Mutating a minibinder against a rubrerythrin diiron-binding protein

The target was a bacterial rubrerythrin diiron-binding domain-containing protein.

Target sequence: MAANDLLVALRKAMLAERDGVQFYSMAAEQAKDRDAAATFEHLANEEKAHFKALQDTYRSLLDTGAWNAELAWGEPEVATEPGGIFSADFVRRIRGQHLEMAALSIGILLEKQSYEFYSHQAAASDDEAVREFFIKLAAWEEGHLQMLLREDEALKEEYWSENRFEPLL

Starting binder sequence: MRRRRRELEFELRLIFSFYRELINEDDFEFRLIVLLLKDEQERMIKKFPEFAEEIRREFRKFLKRLERRNEELRRQ

Backbone model:
């Protein structure tokens, strides 16, 4: 991938992270459940950290013409915590609350899109350091996606049980 | 139409708020923000093509304010 194409890809990544910051900040502001609001704010802050890392990587590539792996990453913070939006108590609290349930659904879509984008950038890269960079970003988004999917599946299982449906899977 | 306009105004406010908080005295970061804002404008015009001229006007105004703010910060 030519250096100019990498700079374009990094800008697209920054826009994707900005989209996430905006969504999760808005979700946190509108959430009625305090644990949901705190979790959404945490996710917004992780997306801000991703934006900063992309900005630093962009600067390094532009200044030196080389990919600086040492600037790319610290370890992603583990997003799975007992309590918050990922507990059975949370699922019971928000069932039937359109705002929080809609936020889960939209968050899943955003994380899936980000995961697919970063995976495609990694697959398209001939440079191992660039590939590893996008693989790490994809892994961070996959972690968020799996976390949100577990909550969404818990809500669906409770709905099916109450409506006397027996899912085959 | 009024719902779509309110939606546009809300999204522009969030976009501008985000970039306003990033502005500082660093010339490189400012120039990157300018590039990102051009990309943001294009995406907003695609989402709200009926407001394309208004979107261009709002981004132009915001960019002028950022340029003045960046110049002030660099002088200090």
């Amino acid at each position: 991938m030519a250096a100019n194409d990498l700079l374009v890809a990094l800008r697209k990544a920054m826009l994707a992270e900005r989209d996430g910051v905006q969504f999760y900040s808005m979700a946190a502001e509108q959430a009625k459940d305090r644990d949901a609001a705190a979790t959404f704010e945490h996710l917004a802050n992780e997306e801000k950290a991703h934006f900063k890392a992309l900005q630093d990587t962009y600067r390094s590539l532009l200044d030196t013409g080389a990919w600086n792996a040492e600037l790319a990453w610290g370890e992603p913070e583990v997003a799975t915590e007992p309590g918050g939006i990922f507990s059975a108590d949370f699922v019971r609290r928000i069932r039937g609350q359109h705002l929080e349930m809609a936020a889960l659904s939209i968050g899943i879509l955003l994380e899936k899109q980000s995961y697919e984008f970063y995976s495609h950038q990694a697959a398209a890269s001939d440079d191992e350091a660039v590939r590893e960079f996008f693989i790490k970003l994809a892994a961070w988004e996959e972690g968020h996606l799996q976390m949100l999917l577990r909550e969404d599946e818990a809500l669906k299982e409770e709905y099916w049980s109450e409506n006397r449906f027996e899912p085959l899977l | 139409m009024r719902r779509r306009r309110r939606e546009l105004e809300f999204e522009l406010r969030l976009i501008f708020s985000f970039y306003r908080e990033l502005i500082n005295e660093d010339d490189f970061e400012f120039r990157l923000i300018v590039l990102l804002l051009k990309d943001e404008q294009e995406r907003m015009i695609k989402k709200f093509p009926e407001f394309a001229e208004e979107i261009r006007r709002e981004f132009r105004k915001f960019l002028k304010r950022l340029e003045r703010r960046n110049e002030e910060l660099r002088r200090q």

All structures and effects on binding described here were predicted by computation, and none was measured experimentally.

The first mutant took the starting design as its template and changed D to Q at position 26 and R to F at position 43. It was expected to be a much weaker binder. In the template, loop residue D26 formed a salt bridge with target R59, while R43, on the second helix, rested against target L15 and paired with target D19. Neither uncharged replacement held a stable contact. The binder also shifted, and its F28 came away from target Y58, R59 and L62. The salt bridges may have helped hold the binder in place, although their separate contributions could not be told apart.

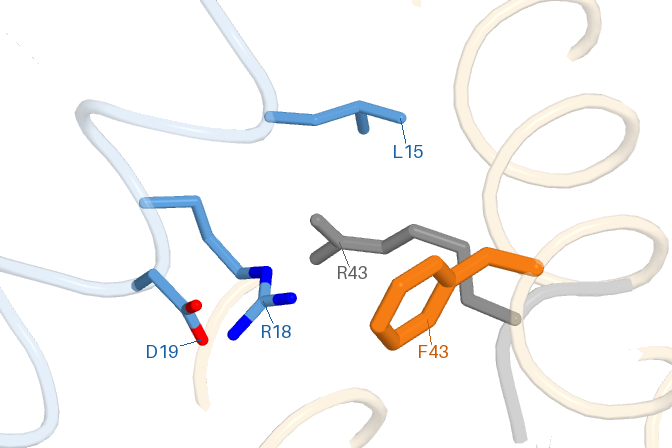
R to F at binder position 43, with the old side chain in gray, the new one in orange, and target L15, R18 and D19 in blue. Throughout, dashed lines are the polar contacts of just the one model drawn; a bond that most other predictions lack is treated as absent in the text.

Changing L to T at position 14, E to D at position 40 and R to E at position 43 was expected to reduce affinity sharply. On the first helix, threonine still touched target Q22, as leucine had. Aspartate at 40 kept the salt bridge to target R18 but, being a carbon shorter than glutamate, no longer lay against target L15 and R18. Glutamate at 43 found no lasting partner, perhaps because target D19 would repel it. Binder Y19 also lost its contact with target R18. Preserving the charge at 40 had not preserved the packing around it.

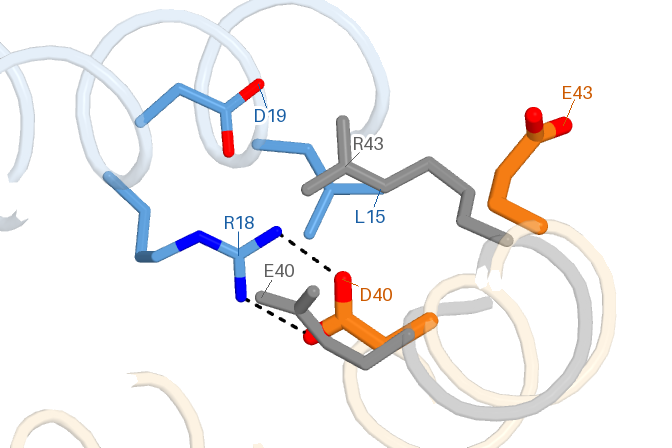
E to D at binder position 40 and R to E at position 43, beside target L15, R18 and D19.

A mutant with F to A at position 18 and Y to S at position 19 was expected to be a far weaker binder. Both aromatic rings had projected from the first helix, F18 against target R18, V21 and F51, and Y19 against target R18. Although arginine is charged, its long stem and flat tip offer a good surface for a ring. Alanine and serine were probably too small to cover that surface, and the mutant could not be placed reliably on the target.

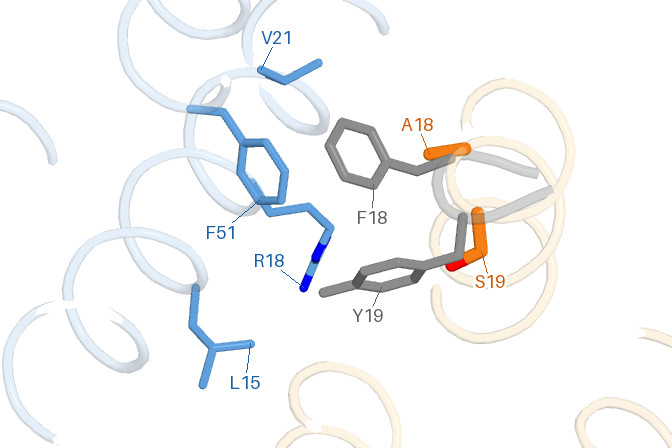
F to A at binder position 18 and Y to S at position 19, overlaid on the template's pose, with target L15, R18, V21 and F51.

Next came E to R at position 40 and R to A at position 43, which were expected to reduce affinity greatly. The template had complementary charges here, with binder E40 facing target R18 and binder R43 facing target D19. No dependable binding arrangement emerged for the mutant. A plausible reading was that arginine at 40 set one positive charge against another, while alanine at 43 left the target's aspartate without its partner.

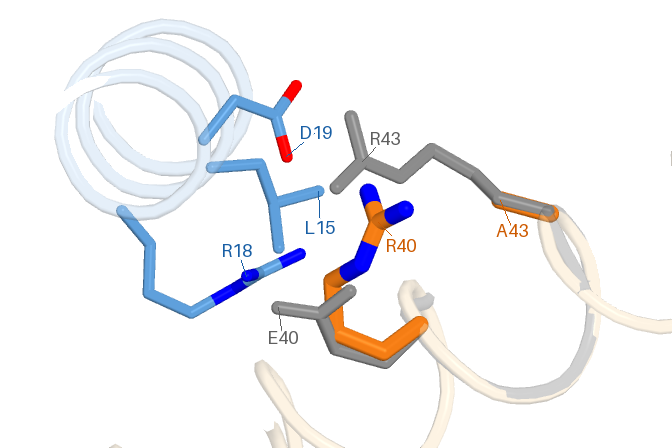
E to R at binder position 40 and R to A at position 43, superimposed on the template's pose, near target L15, R18 and D19.

Combining F to Y at position 10, E to L at position 11 and L to V at position 36 gave what was expected to be a much weaker binder. Binder F10 had leaned on target M26, and E11 had only grazed target Q22. Binder L36, on the second helix, had nestled among target R11, M14, L15 and F51. Valine is shorter than leucine and less suited to a helix, so it may have filled this largely hydrophobic patch poorly. The mutant's placement was uncertain, however, and no one mutation could be blamed.

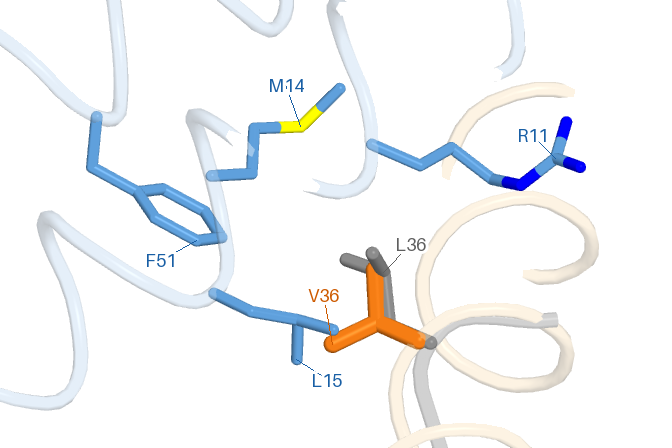
L to V at binder position 36, laid over the template's pose, with target R11, M14, L15 and F51.

Together, F to L at position 28 and E to S at position 40 were expected to reduce affinity substantially. From the binder's loop, F28 had lain against target Y58, R59 and L62. Leucine kept the hydrophobic character but lacked the flat ring, and serine had neither the length nor the charge with which E40 had engaged target L15 and R18. Either loss could have mattered, and the modelled complex was too uncertain to show new contacts.

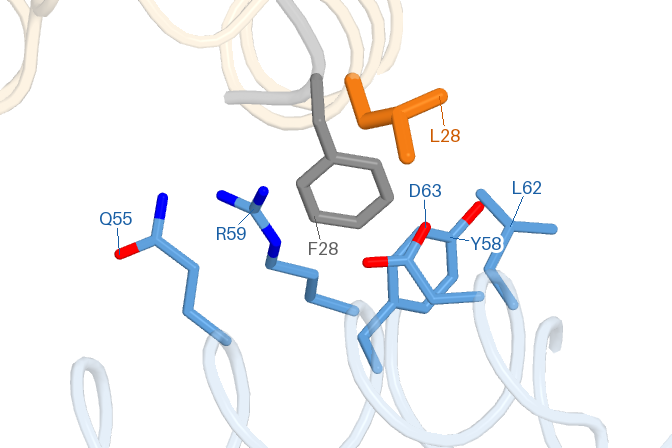
F to L at binder position 28, with target Q55, Y58, R59, L62 and D63.

Another mutant carried L to K at position 14, F to S at position 18 and L to I at position 32, and was expected to be a far weaker binder. In the template, L14 touched target Q22, F18 covered target R18, V21 and F51, and L32 fitted against target R11, M14, Q55 and Y58. The mutant had no well-defined position on the target. Losing the ring at 18 was again a likely contributor, but lysine also added a charge, and isoleucine, which branches closer to the backbone than leucine, altered the shape at 32.

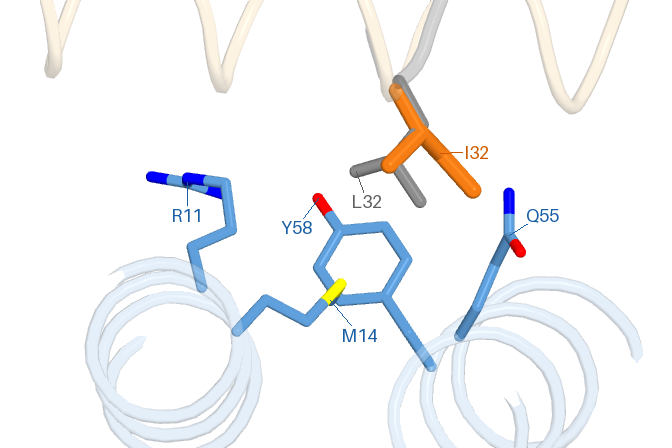
L to I at binder position 32, shown in the template's pose among target R11, M14, Q55 and Y58.

With F to I at position 10 and I to W at position 15, the design was expected to be a much weaker binder. These first-helix mutations removed the ring that met target M26 and put a very large side chain where I15 had only brushed target R18 and Q22. Methionine often pairs well with aromatic rings, and a light contact need not mean there is room for tryptophan. Both explanations remained conjecture without a trustworthy model of the complex.

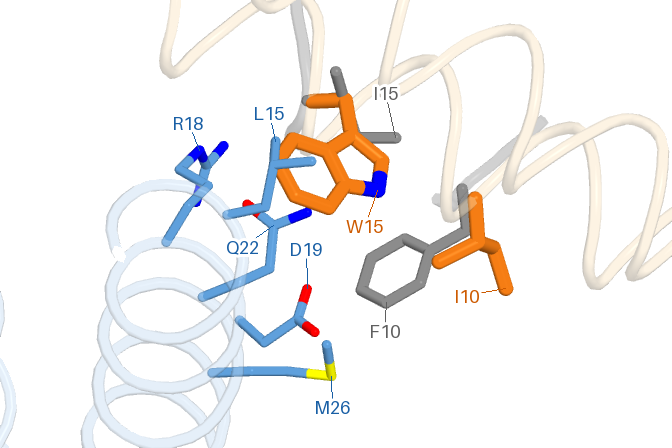
I to W at binder position 15 and F to I at position 10, with target L15, R18, D19, Q22 and M26.

The pairing of F to M at position 10 with D to R at position 39 was expected to reduce affinity markedly. Binder D39 had formed a salt bridge with target R11 and touched target L15, so reversing its charge probably turned attraction into repulsion. The ring facing target M26 was lost at the same time. The prediction did not settle on a bound arrangement, and the starting design remained the template.

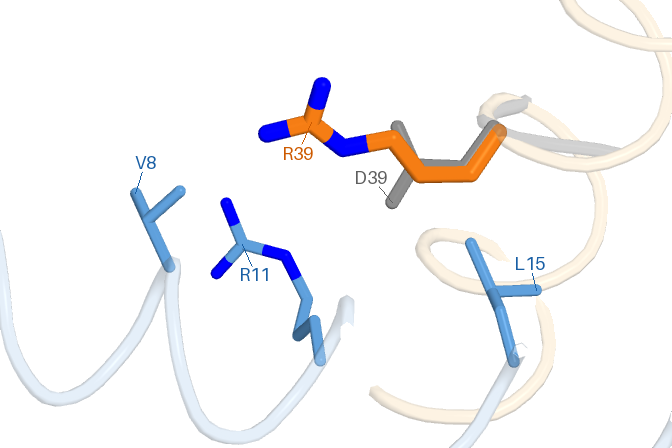
D to R at binder position 39, overlaid on the template's pose, near target V8, R11 and L15.

Mutating F to E at position 28, L to G at position 32 and L to V at position 35 produced what was expected to be a weaker binder. The original side chains had covered a stretch of the target running from R11 and M14 to Y58 and L62. None of the replacements kept a consistent contact, and the binder sat differently on the target. Removing so much hydrophobic surface probably undid this part of the interface, and glycine may also have loosened the second helix.

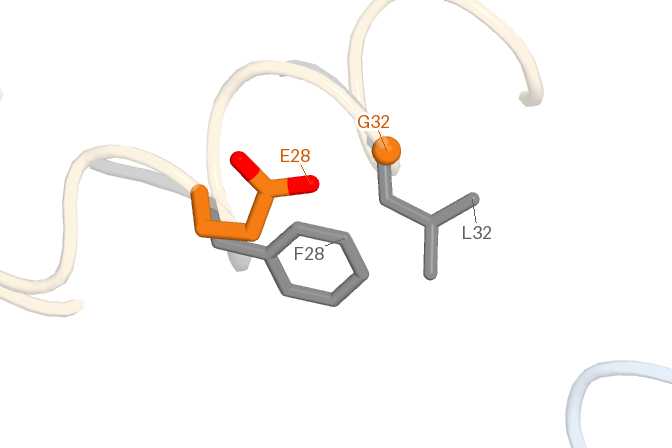
L to G at binder position 32 and F to E at position 28, with the template laid onto the mutant's pose and no target residue near enough to draw.

A mutant with E to N at position 7 and L to M at position 14 was expected to be a stronger binder. Position 7 had no persistent contact with the target before or after, and methionine at 14 lay against target Q22, just as leucine had. Its long, flexible, uncharged side chain may have fitted that surface better, but the contacts did not clearly explain the gain or show which mutation supplied it. Both were carried forward in the new template.

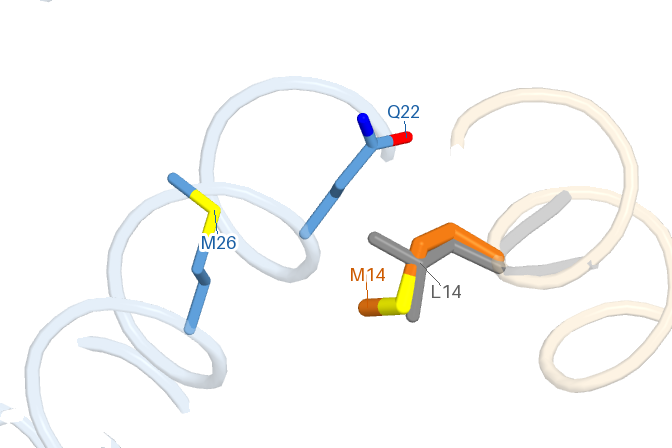
L to M at binder position 14, beside target Q22 and M26.

On that template, R to E at position 31, L to A at position 35 and R to K at position 68 were expected to enhance affinity. Neither position 31, on the second helix, nor position 68, on the third, engaged the target steadily in either form. Alanine at 35 only skimmed target R11, where leucine had made fuller contact. The larger difference lay in the binder's loop, where E25 gained salt bridges to target K48 and K52, and D27 also paired with target K52. Meanwhile binder D26 let go of target R59, and binder F28 left target Y58 and R59. The benefit may therefore have been indirect, arising as the acidic loop met the target's lysines. This mutant became the template, with all three mutations retained.

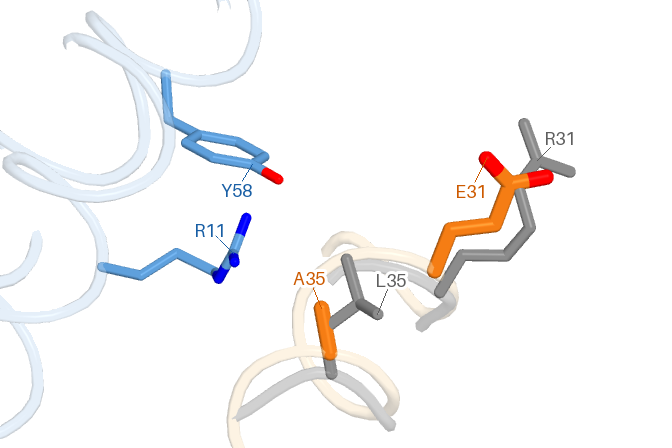
L to A at binder position 35 and R to E at position 31, with target R11 and Y58.

Introducing Y to H at position 19 and L to V at position 32 was expected to reduce affinity steeply. Histidine scarcely reached target R18, on which tyrosine had rested. Valine kept leucine's contacts with target M14, Q55 and Y58 but lost R11. Farther away, binder F10 parted from target M26 and binder R43 from target L15. There were apparent gains: binder E29 made packing contact and a backbone hydrogen bond with target Q55, binder E31 paired with target R59, and binder D27 moved away from the like charge of target D56. These seemed not to compensate for the poorer packing, and the template was kept.

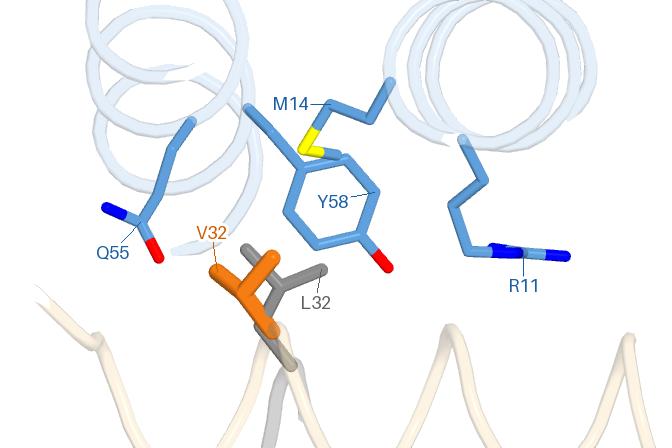
L to V at binder position 32, among target R11, M14, Q55 and Y58.

The combination of E to Y at position 29, L to D at position 36 and D to M at position 39 was expected to be a far weaker binder. In the template, E29 formed a salt bridge with target R59 and D39 with target R11, and neither neutral replacement could do the same. Aspartate at 36 put a charge where leucine had met target R11, M14 and F51. Despite the nearby arginine, burying an acid beside methionine and phenylalanine would probably be costly. No credible bound structure was available to check this.

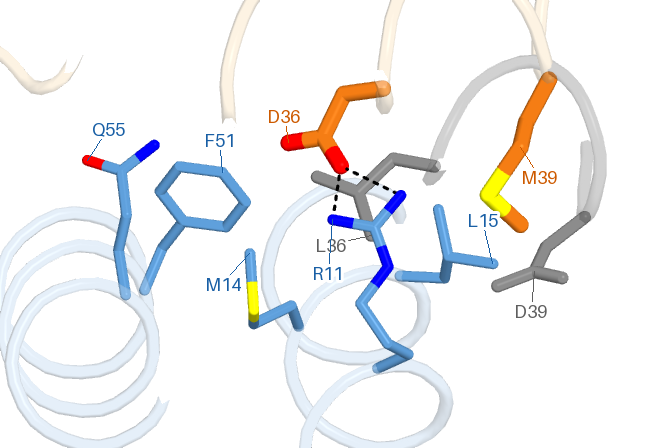
L to D at binder position 36 and D to M at position 39, with target R11, M14, L15, F51 and Q55.

Changing F to Q at position 18 and A to W at position 35 was expected to reduce affinity greatly. Binder F18 had been in contact with target R18, V21, Q22 and F51, while A35 made only glancing contact with target R11. As with the alanine and serine mutants at 18, the binder could not be positioned with any certainty. That pattern suggested a need for the ring, although each mutant had other changes, and here tryptophan might have crowded target R11.

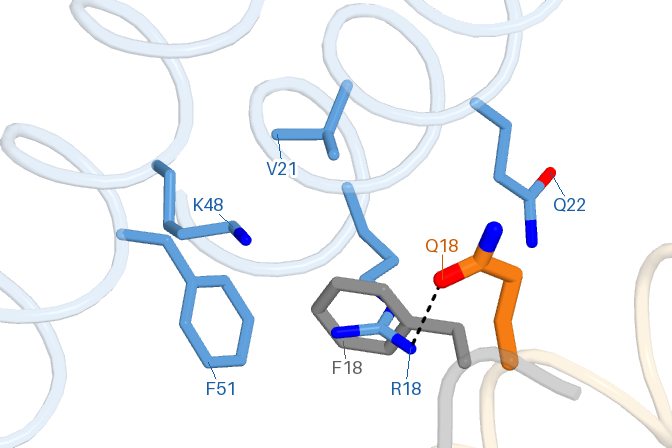
F to Q at binder position 18, with target R18, V21, Q22, K48 and F51.

A mutant bearing L to Q at position 22 and F to Y at position 30 was expected to be a weaker binder. Glutamine still lay against target F51, though its polar amide was probably a poorer partner for the ring than leucine had been. Position 30 had no regular target contact with either side chain. In the binder's loop, E25 lost its salt bridges to target K48 and K52, and D27 lost a backbone hydrogen bond to target Q55, suggesting that the loop was sensitive to the residues flanking it. Neither mutation was kept.

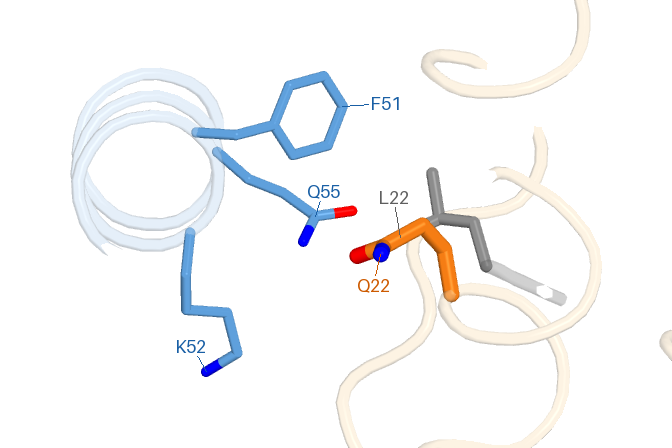
L to Q at binder position 22, near target F51, K52 and Q55.

The best design overall carried E to N at position 7, L to M at position 14, R to E at position 31, L to A at position 35 and R to K at position 68. It was expected to be a stronger binder than the starting design, and its interface was predicted with confidence.

Final binder sequence: MRRRRRNLEFELRMIFSFYRELINEDDFEFELIVALLKDEQERMIKKFPEFAEEIRREFRKFLKRLEKRNEELRRQ

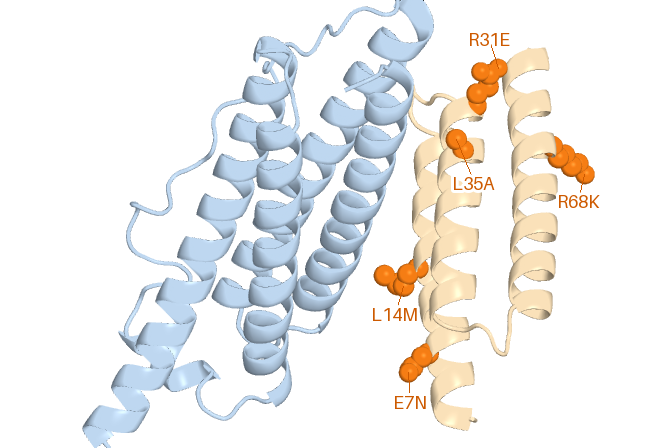
The whole final complex, with the target in pale blue, the binder in pale orange and the side chains that differ from the start as orange spheres.

The predictions favored a hydrophobic center bordered by matched charges, although every mutant combined mutations, so preferences at single positions remained inferences. On the binder's first helix, they favored aromatic rings at 10 for target M26, at 18 for target R18, V21 and F51, and at 19 for target R18. Methionine at 14 suited target Q22 and M26, and leucine at 22 suited target F51. On the second helix, they favored leucines at 32 and 36 against the surface around target R11 and M14, while alanine sufficed at 35.

Around that center, the predictions favored binder D39 opposite target R11, binder E40 opposite target R18 and binder R43 opposite target D19, along with an acidic loop whose E25, D27 and E29 faced target K48, K52 and R59. They disfavored designs that removed the aromatic rings, shortened the central leucines or made them polar, added tryptophan at the lightly touching positions 15 or 35, or neutralized or reversed the charges at 39, 40 and 43.